A phenylalanine on one of the target's helices lay at the centre of the site, ringed by side chains from the binder's loops and framework. The target was a DUF1266 domain-containing protein from Enterococcaceae, and the binder was a 113-residue nanobody (VHH). All structures and binding effects were computed, not measured.

Target sequence: MIEEILSFALLAELELLTKSTYLEKLDSYFITNSNNDLLLELEFMYENTNDAINKIFNSYFDNLDLQLFGKLLFQNIESIYLSNEFTINEFAQKMYLLWNLYIPYPINEKEPFWTLSYADDCLSYGDEKQTRFLYEKTFNYYH

Starting nanobody: QVQLQESGGGLVQAGGSLRLSCAASGNTSSIRALGWYRQAPGKEREFVAAIANNGTTAYADSVKGRFTISRDNAKNTVYLQMNSLKPEDTAVYYCASERGDYWGQGTQVTVSS

Folding the sequences together gives this model.
Amino acid sequence: MIEEILSFALLAELELLTKSTYLEKLDSYFITNSNNDLLLELEFMYENTNDAINKIFNSYFDNLDLQLFGKLLFQNIESIYLSNEFTINEFAQKMYLLWNLYIPYPINEKEPFWTLSYADDCLSYGDEKQTRFLYEKTFNYYH
Amino acid sequence: QVQLQESGGGLVQAGGSLRLSCAASGNTSSIRALGWYRQAPGKEREFVAAIANNGTTAYADSVKGRFTISRDNAKNTVYLQMNSLKPEDTAVYYCASERGDYWGQGTQVTVSS
Repeated sequence: MIEEILSFALLAELELLTKSTYLEKLDSYFITNSNNDLLLELEFMYENTNDAINKIFNSYFDNLDLQLFGKLLFQNIESIYLSNEFTINEFAQKMYLLWNLYIPYPINEKEPFWTLSYADDCLSYGDEKQTRFLYEKTFNYYH
Repeated sequence: QVQLQESGGGLVQAGGSLRLSCAASGNTSSIRALGWYRQAPGKEREFVAAIANNGTTAYADSVKGRFTISRDNAKNTVYLQMNSLKPEDTAVYYCASERGDYWGQGTQVTVSS
């Protein structure tokens, strides 16, 4: 539940999905879990996905299923990557923000999240081929 | 169509109390929760408290233990009891539904030192 909501909040904040898509996912869980005070609070954060991300990490940091969260997050990211909706530079900017700004320490220094930083470094040297290899390695980590 | 009307705002000394009301009218069957935001001058609007139709409550950390949200389902009215008020609680308080679909006009709360 919370891992999927967190994944969709991150995707919406990075503009990889719409905020309405995040809100639909949140509503689907709230309707069936209306006794959950975190979900109620998230409903009142509305489209403020940054506040939602911070609240979830602050409340669930020690209880988050990182394997499930990473799998849900990167399944969607891989689909978007393969759609070619974004240039490699646009995509890399979003992956850098994910790693640097939104995934808190020490999670961001663990496999596969730290690989996003390395992929960005490779692109800065003009090695797009290596950057794409590293993104694809990241997506496959949860297969 | 839903209308939300706040009342109960005013001027109060620090340490004092106020009770805000939010009356909902119109086609209210689609509303699952009502709550309060506040906005102080020069700041972003922030969540304060919410109550779901089943009575489940949520509170911002800054107001836990001082504010109590309640509802009267027969009157479609939600109440915010604000105790131990501080100057930093000074804001316009807005009633809203979940996801921000409906908003009230706001009521001013001013807490003097």

Residues were numbered sequentially along each chain, without an antibody numbering scheme. In the starting model, binder Ala33, Tyr37, Phe47, Ala50 and Glu98 surrounded that phenylalanine, target Phe44. CDR2 lay along target Ser34, Asn35, Asp37, Leu40 and Glu41, while binder Arg32 and Arg99 formed salt bridges with target Asp27. Each variant was made from, and compared with, the best design so far, called the parent.

## Variant 1: position 100

The substitution p.Gly100Asp left the predicted hold on the target about as it was in the parent. This CDR3 glycine had only grazed target Tyr46. Aspartate rested against that residue, and binder Asn54 added a hydrogen bond to the backbone of target Ser34. The extra contact brought no evident benefit, and glycine stayed.

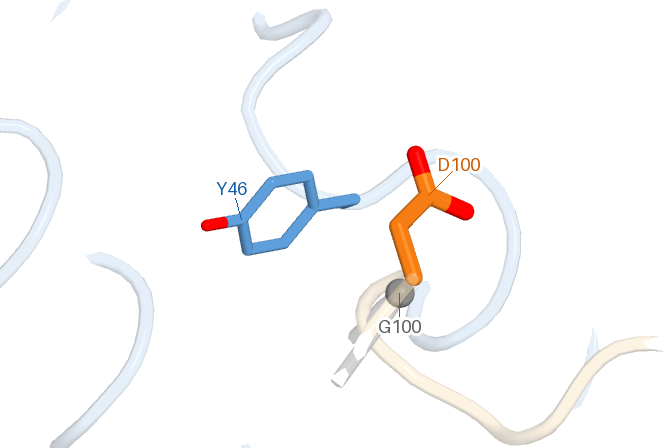
The p.Gly100Asp substitution beside target Tyr46, with the old residue in gray, the new side chain in orange and the target in blue. The close-ups each come from a single predicted structure, whose polar contacts are dashed; the text goes by what most predictions agree on, which may be fewer bonds.

## Variant 2: position 54

Carrying p.Asn54Arg, the nanobody was predicted to bind worse than the parent. Asn54 in CDR2 had hydrogen-bonded to target Ser34; with arginine, the complex could not be modelled reliably. A short amide probably suited this close polar contact better than a long, charged chain. Asparagine was retained.

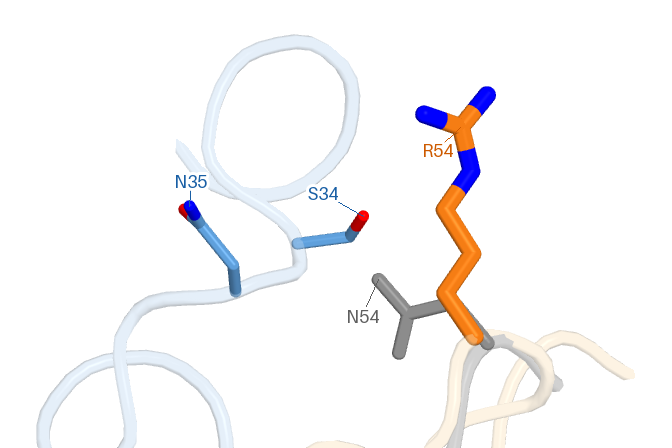
The p.Asn54Arg substitution with target Ser34 and Asn35.

## Variant 3: positions 35 and 59

With p.Gly35Tyr + p.Tyr59Arg in place, the modelled binder appeared to fall far short of the parent. Gly35 in CDR1 had been in marginal contact with target Phe44, as had Tyr59 in CDR2 with target Glu41. The variant's placement was uncertain. A ring replacing glycine may have crowded the space that received target Phe44, but neither substitution was tested alone. Both were dropped.

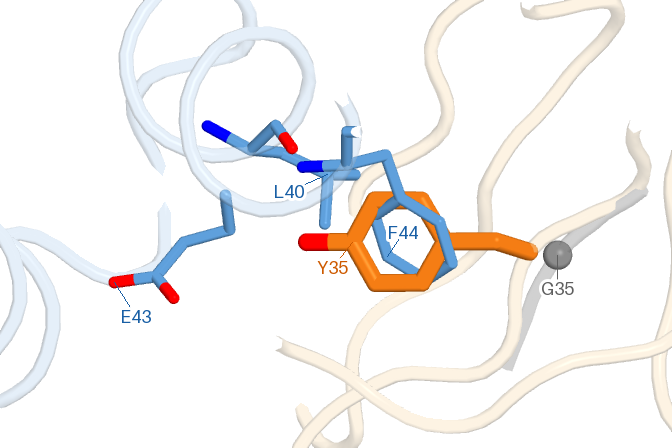
The p.Gly35Tyr substitution, with the variant laid onto the parent's pose, near target Leu40, Glu43 and Phe44.

## Variant 4: position 58

The binder with p.Ala58Gly was a weaker predicted hit than the parent. This CDR2 alanine had nestled against target Asp37, Leu40 and Glu41, and the glycine variant gave no dependable binding geometry. Removing the methyl group plausibly cost packing and made the backbone more flexible. The parent stood.

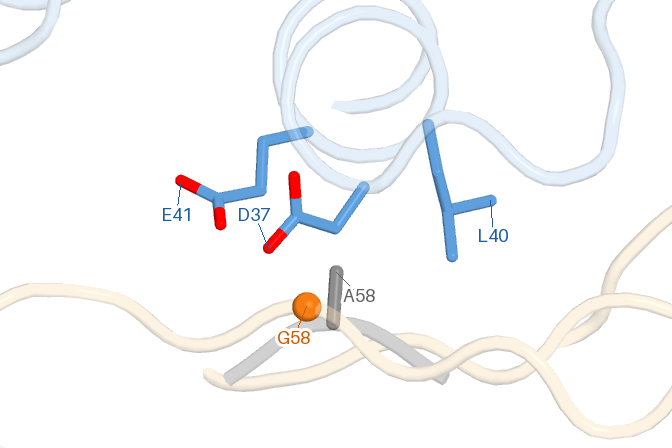
The p.Ala58Gly substitution facing target Asp37, Leu40 and Glu41.

## Variant 5: position 98

Following p.Glu98Trp, computed binding to the target was enhanced. The CDR3 glutamate had contacted only target Phe44, whereas tryptophan spread across target Phe30, Ile31, Glu43 and Phe44. A broad indole probably suited this largely hydrophobic patch better than a carboxylate, particularly with acidic target residues close by.

Target Tyr46 also gained packing from binder Tyr37 and Trp103 and a hydrogen bond from the backbone of binder Ser97. Binder Arg99 gave up its contact with target Leu23 and its backbone hydrogen bond with target Glu43. This variant became the parent.

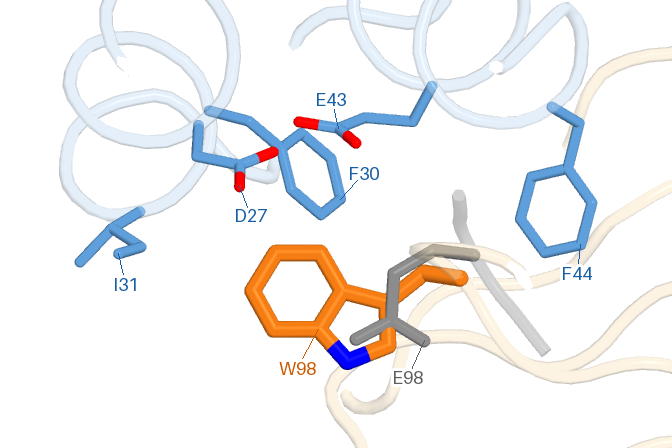
The p.Glu98Trp substitution among target Asp27, Phe30, Ile31, Glu43 and Phe44.

## Variant 6: positions 54 and 99

The pair p.Asn54Arg + p.Arg99Lys left the predicted grip looser than the parent's. Binder Arg54 merely brushed target Ser34, where asparagine had made a hydrogen bond. In CDR3, Lys99 preserved the salt bridge to target Asp27, and Trp98 gained a hydrogen bond to target Glu43. Arg54 was the likelier cause, having already been unfavorable alone, although a cost from lysine could not be excluded. Neither was kept.

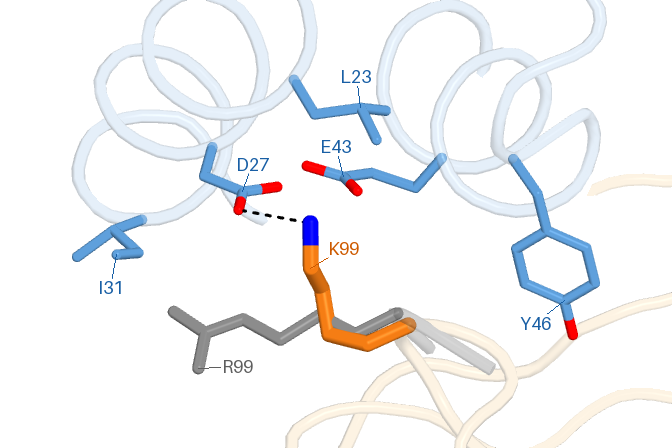
The p.Arg99Lys substitution with target Leu23, Asp27, Ile31, Glu43 and Tyr46.

## Variant 7: position 32

Carrying p.Arg32Leu, the nanobody was predicted to bind better than the parent. In that parent, Arg32 of CDR1 no longer showed its original salt bridge and simply leaned on target Ile31. Leucine kept this contact, while binder Ala33 reached target Phe30 and binder Trp98 reached target Asp27. In CDR2, Ala52 lost contact with target Leu40, and Thr56 lost a hydrogen bond to the backbone of target Ser34.

A compact aliphatic side chain was presumably a better partner for isoleucine than an unpaired charge. Leu32 joined Trp98 in the new parent.

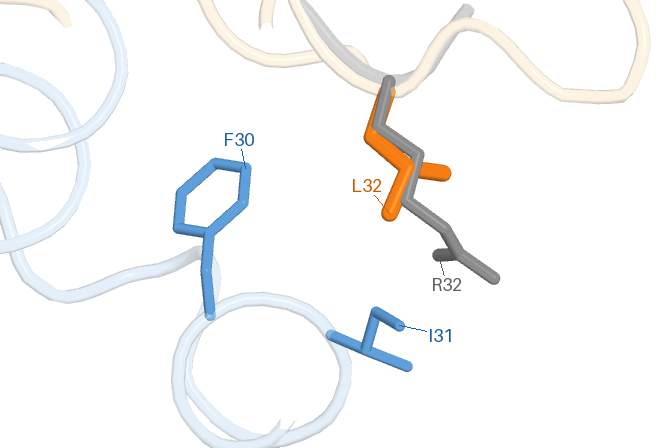
The p.Arg32Leu substitution beside target Phe30 and Ile31.

## Variant 8: positions 34 and 58

With p.Leu34Ala + p.Ala58Arg in place, the binder appeared in the prediction to underperform the parent by a wide margin. Leu34 in CDR1 had scarcely met target Phe44, whereas binder Ala58 had sat against target Leu40 and Glu41. No trustworthy arrangement emerged for the variant. Arginine may have been too long for that spot despite the nearby acids, or losing leucine may have disturbed the nanobody's own core. The pair was discarded.

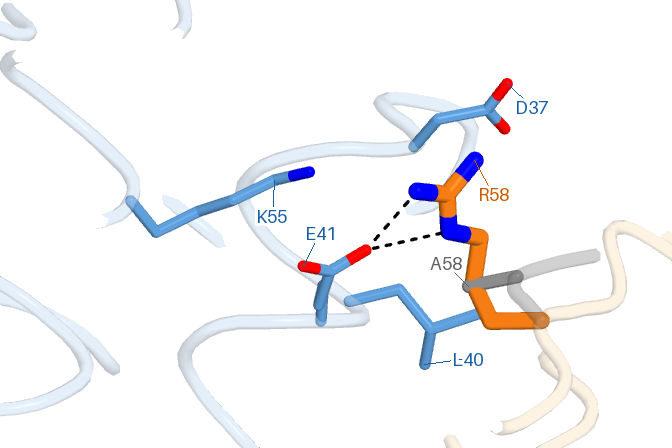
The p.Ala58Arg substitution with target Asp37, Leu40, Glu41 and Lys55.

## Variant 9: positions 57 and 98

The binder with p.Thr57Ala + p.Trp98Pro was a much weaker predicted hit than the parent. Position 57 in CDR2 stayed at the fringe of target Asp37 and Leu40. Binder Pro98 still met target Glu43 and Phe44 but lacked tryptophan's reach to Asp27, Phe30 and Ile31.

Target Tyr46 lost its contacts with binder Tyr37 and Ser97, and target Phe30 lost binder Ala33. New contacts from binder Phe47 and Arg99 did not compensate. Exchanging the indole for a small, backbone-restricting ring seemed the main cost, though it was not isolated. The parent was unchanged.

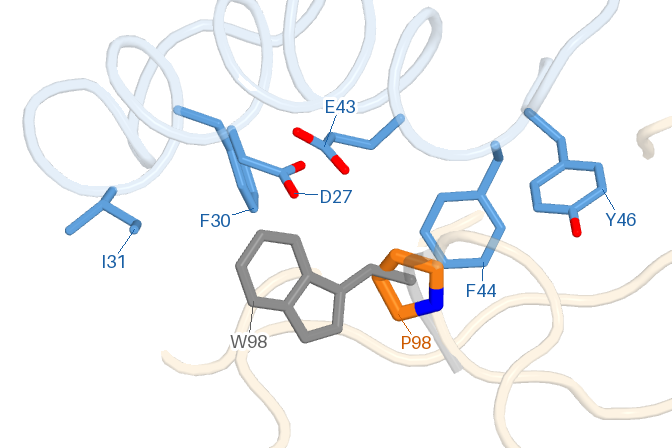
The p.Trp98Pro substitution among target Asp27, Phe30, Ile31, Glu43, Phe44 and Tyr46.

## Variant 10: position 32

When p.Leu32Tyr was introduced, the computed verdict for binding was impairment. Leucine had lain against target Ile31. Tyrosine was modelled on a different surface, hydrogen-bonding to target Glu78 and contacting target Tyr81, Leu82 and Glu136, and binder Asn54 lost its hydrogen bond to target Ser34. The new contacts thus reflected a changed pose, perhaps because the ring fitted poorly at the original site. Leucine stayed.

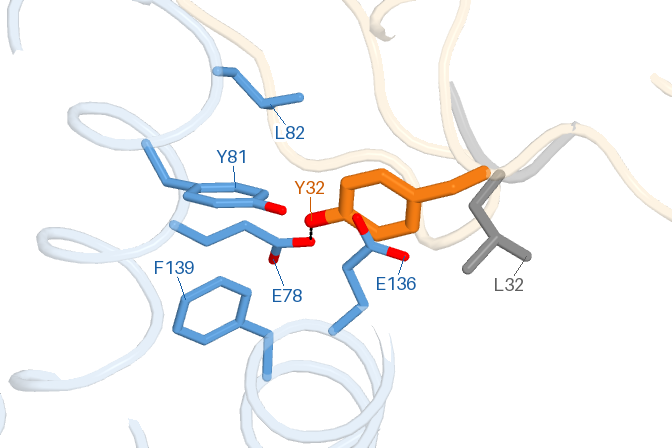
The p.Leu32Tyr substitution, with the parent laid onto the new pose, near target Glu78, Tyr81, Leu82, Glu136 and Phe139.

## Variant 11: position 33

The substitution p.Ala33Pro left the modelled hold far looser than the parent's. Like alanine, this CDR1 proline contacted target Phe30 and Phe44. However, binder Leu32 came away from target Ile31, and binder Arg99 lost packing against target Asp27. Binder Phe47 gained contact with target Glu41, and binder Trp98 a hydrogen bond to target Glu43.

These exchanges did not readily explain so large a drop. Proline, which lacks an amide hydrogen and restricts backbone angles, may have distorted CDR1. It was not carried forward.

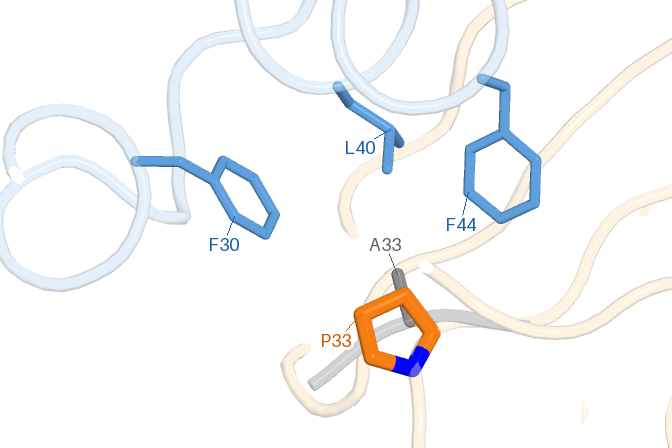
The p.Ala33Pro substitution with target Phe30, Leu40 and Phe44.

## Variant 12: positions 56 and 99

Carrying p.Thr56Val + p.Arg99Thr, the nanobody was expected to bind far worse than the parent. Binder Thr56 had rested on target Asn35 and Asp37, and binder Arg99 had paired with target Asp27. The variant could not be positioned with confidence. Valine removed a hydroxyl beside polar residues, and threonine could not form the salt bridge. Either loss could have mattered, and both substitutions were set aside.

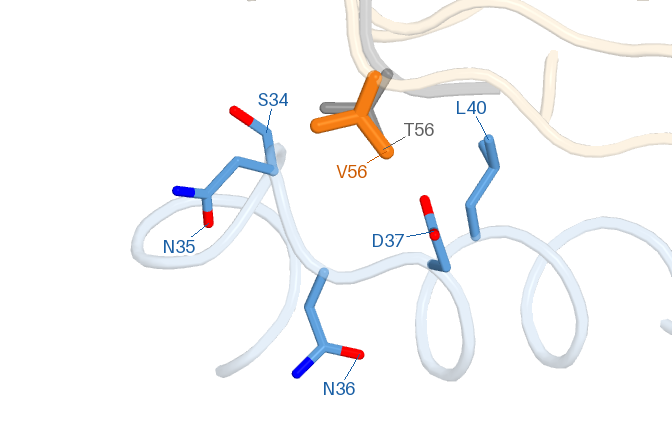
The p.Thr56Val substitution near target Ser34, Asn35, Asn36, Asp37 and Leu40.

## Variant 13: position 98

With p.Trp98Asn in place, the modelled binder appeared to underperform the parent. Asparagine hydrogen-bonded to target Glu43 and still touched Phe44, but no longer covered target Asp27, Phe30 or Ile31. Binder Thr56 regained its hydrogen bond to the backbone of target Ser34. The added polar contacts apparently could not replace the broad surface of tryptophan, which was retained.

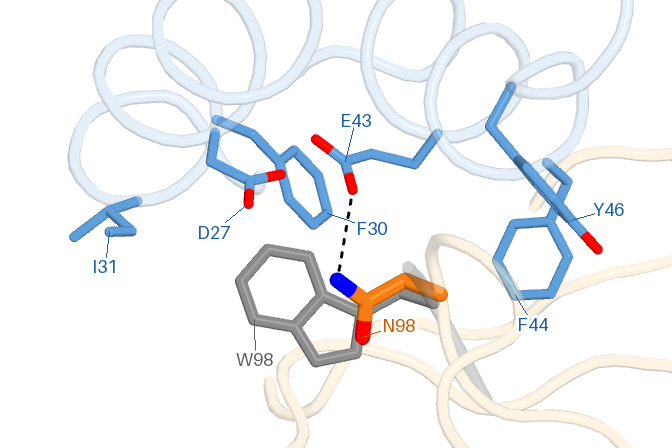
The p.Trp98Asn substitution among target Asp27, Phe30, Ile31, Glu43, Phe44 and Tyr46.

## Variant 14: position 32

The binder with p.Leu32Phe was a weaker computed hit than the parent. Phenylalanine met target Ile31 as leucine had, and binder Ala52 recovered contact with target Leu40, so the contacts did not explain the decline. Taken with the tyrosine result, it suggested that leucine's size and shape mattered as well as its hydrophobicity. The parent stood.

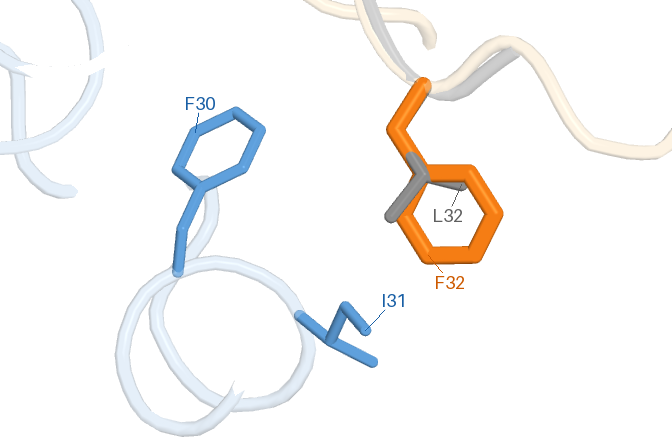
The p.Leu32Phe substitution beside target Phe30 and Ile31.

## Variant 15: positions 32 and 57

Following p.Leu32Tyr + p.Thr57Val, predicted binding was sharply reduced. Binder position 32 again left target Ile31 for Glu78, Tyr81, Leu82 and Glu136. Binder Thr57 had skimmed target Asp37 and Leu40, whereas Val57 made a backbone hydrogen bond to target Ser79. The fall was larger than with tyrosine alone, implying a further cost from valine in this background, though the contacts did not show why. Neither was adopted.

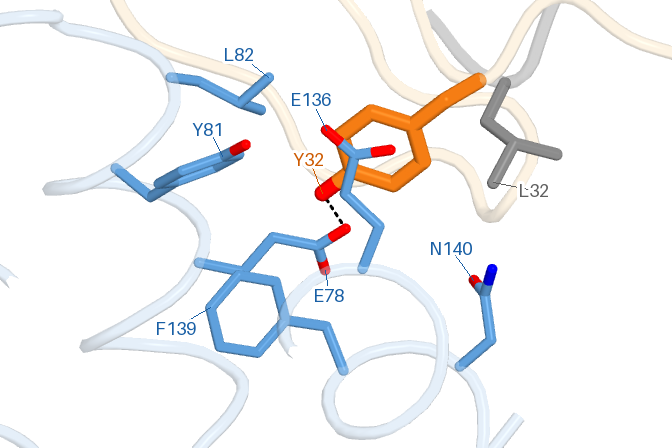
The p.Leu32Tyr substitution, with the parent laid onto the new pose, near target Glu78, Tyr81, Leu82, Glu136, Phe139 and Asn140.

## Variant 16: position 50

Once p.Ala50Ser was introduced, the predicted verdict was impaired binding. Both side chains at this CDR2 position lay against target Leu40 and Phe44. With the contacts unchanged, the likely cost was burying a hydroxyl against hydrophobic residues without a hydrogen bond to the target in return. Alanine was kept.

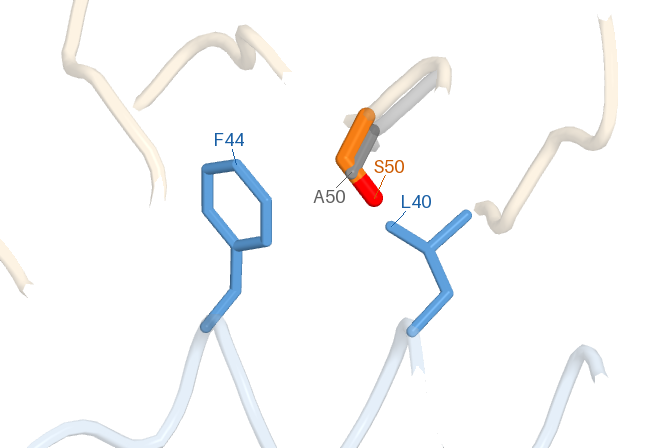
The p.Ala50Ser substitution facing target Leu40 and Phe44.

## Variant 17: positions 58 and 97

The pair p.Ala58Val + p.Ser97Asp left the predicted hold tighter than the parent's. Binder Val58 kept alanine's contacts with target Leu40 and Glu41 and extended to target Asp37. In CDR3, Asp97 made the same backbone hydrogen bond to target Tyr46 as serine had. Binder Ala52 regained target Leu40, while binder Arg99 lost packing against target Asp27 but kept the salt bridge.

Valine may have filled the space against the helix more fully, but its contribution was not separated from that of aspartate. Both passed into the new parent.

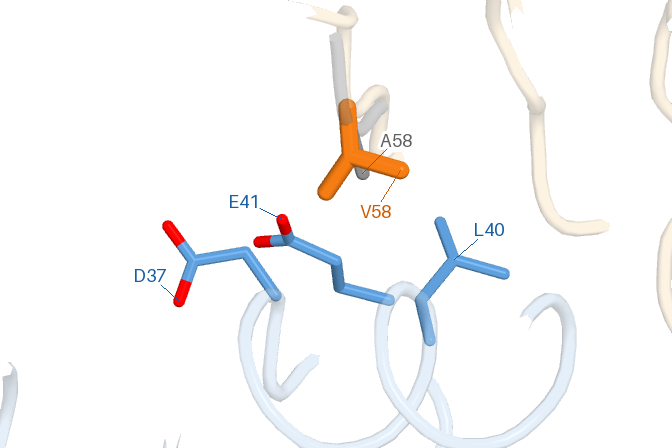
The p.Ala58Val substitution facing target Asp37, Leu40 and Glu41.

## Variant 18: position 56

Carrying p.Thr56Tyr, the nanobody was predicted to bind worse than the parent. This CDR2 threonine had fitted against target Asn35, Asp37 and Leu40. Tyrosine kept only Asn35, and binder Ala33 lost contact with target Phe30. The ring was probably too bulky to settle where the target's loop met the helix. Threonine remained.

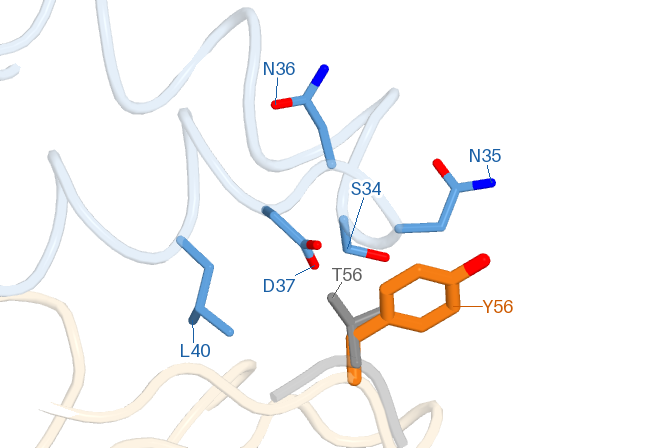
The p.Thr56Tyr substitution near target Ser34, Asn35, Asn36, Asp37 and Leu40.

## The resulting design

The best design overall was variant 17, carrying p.Arg32Leu + p.Ala58Val + p.Ser97Asp + p.Glu98Trp. It was predicted to bind far better than the starting nanobody, and its interface was modelled with confidence.

Final sequence: QVQLQESGGGLVQAGGSLRLSCAASGNTSSILALGWYRQAPGKEREFVAAIANNGTTVYADSVKGRFTISRDNAKNTVYLQMNSLKPEDTAVYYCADWRGDYWGQGTQVTVSS

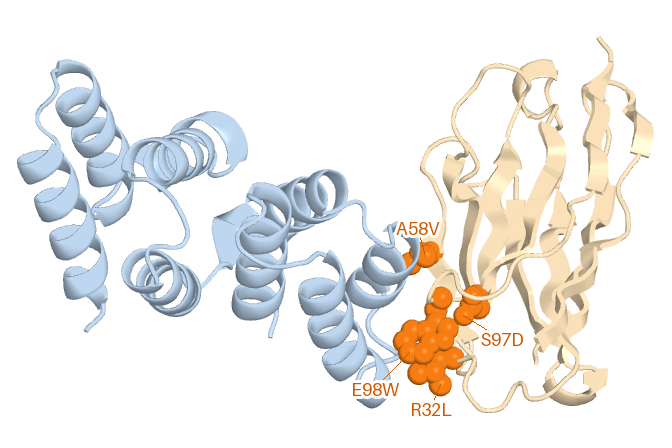
The whole final complex, with the target in pale blue, the binder in pale orange and the side chains that differ from the start as orange spheres.

## What the predictions favored

The predictions favored a binder that covered the target's hydrophobic patch of Phe30, Ile31, Leu40 and Phe44 with nonpolar side chains of matched size. On the binder, that meant a broad tryptophan at 98, leucine at 32, and small alanines at 33 and 50. Valine at 58 was favored together with aspartate at 97.

Around this core, the best design retained binder Asn54 hydrogen-bonded to target Ser34, a compact binder Thr56 beside target Asn35 and Asp37, and binder Arg99 paired with target Asp27. Framework Tyr37, Phe47 and Trp103 supplied aromatic surface around target Phe44 and Tyr46, although they were never varied.

The predictions argued against aromatic rings at binder positions 32 and 56, proline at 33, a hydroxyl at 50, arginine at 54, glycine at 58 and smaller polar residues at 98. Tyrosine at 35, arginine at 58, proline at 98 and loss of the positive charge at 99 also looked best avoided, though each was seen only alongside another substitution.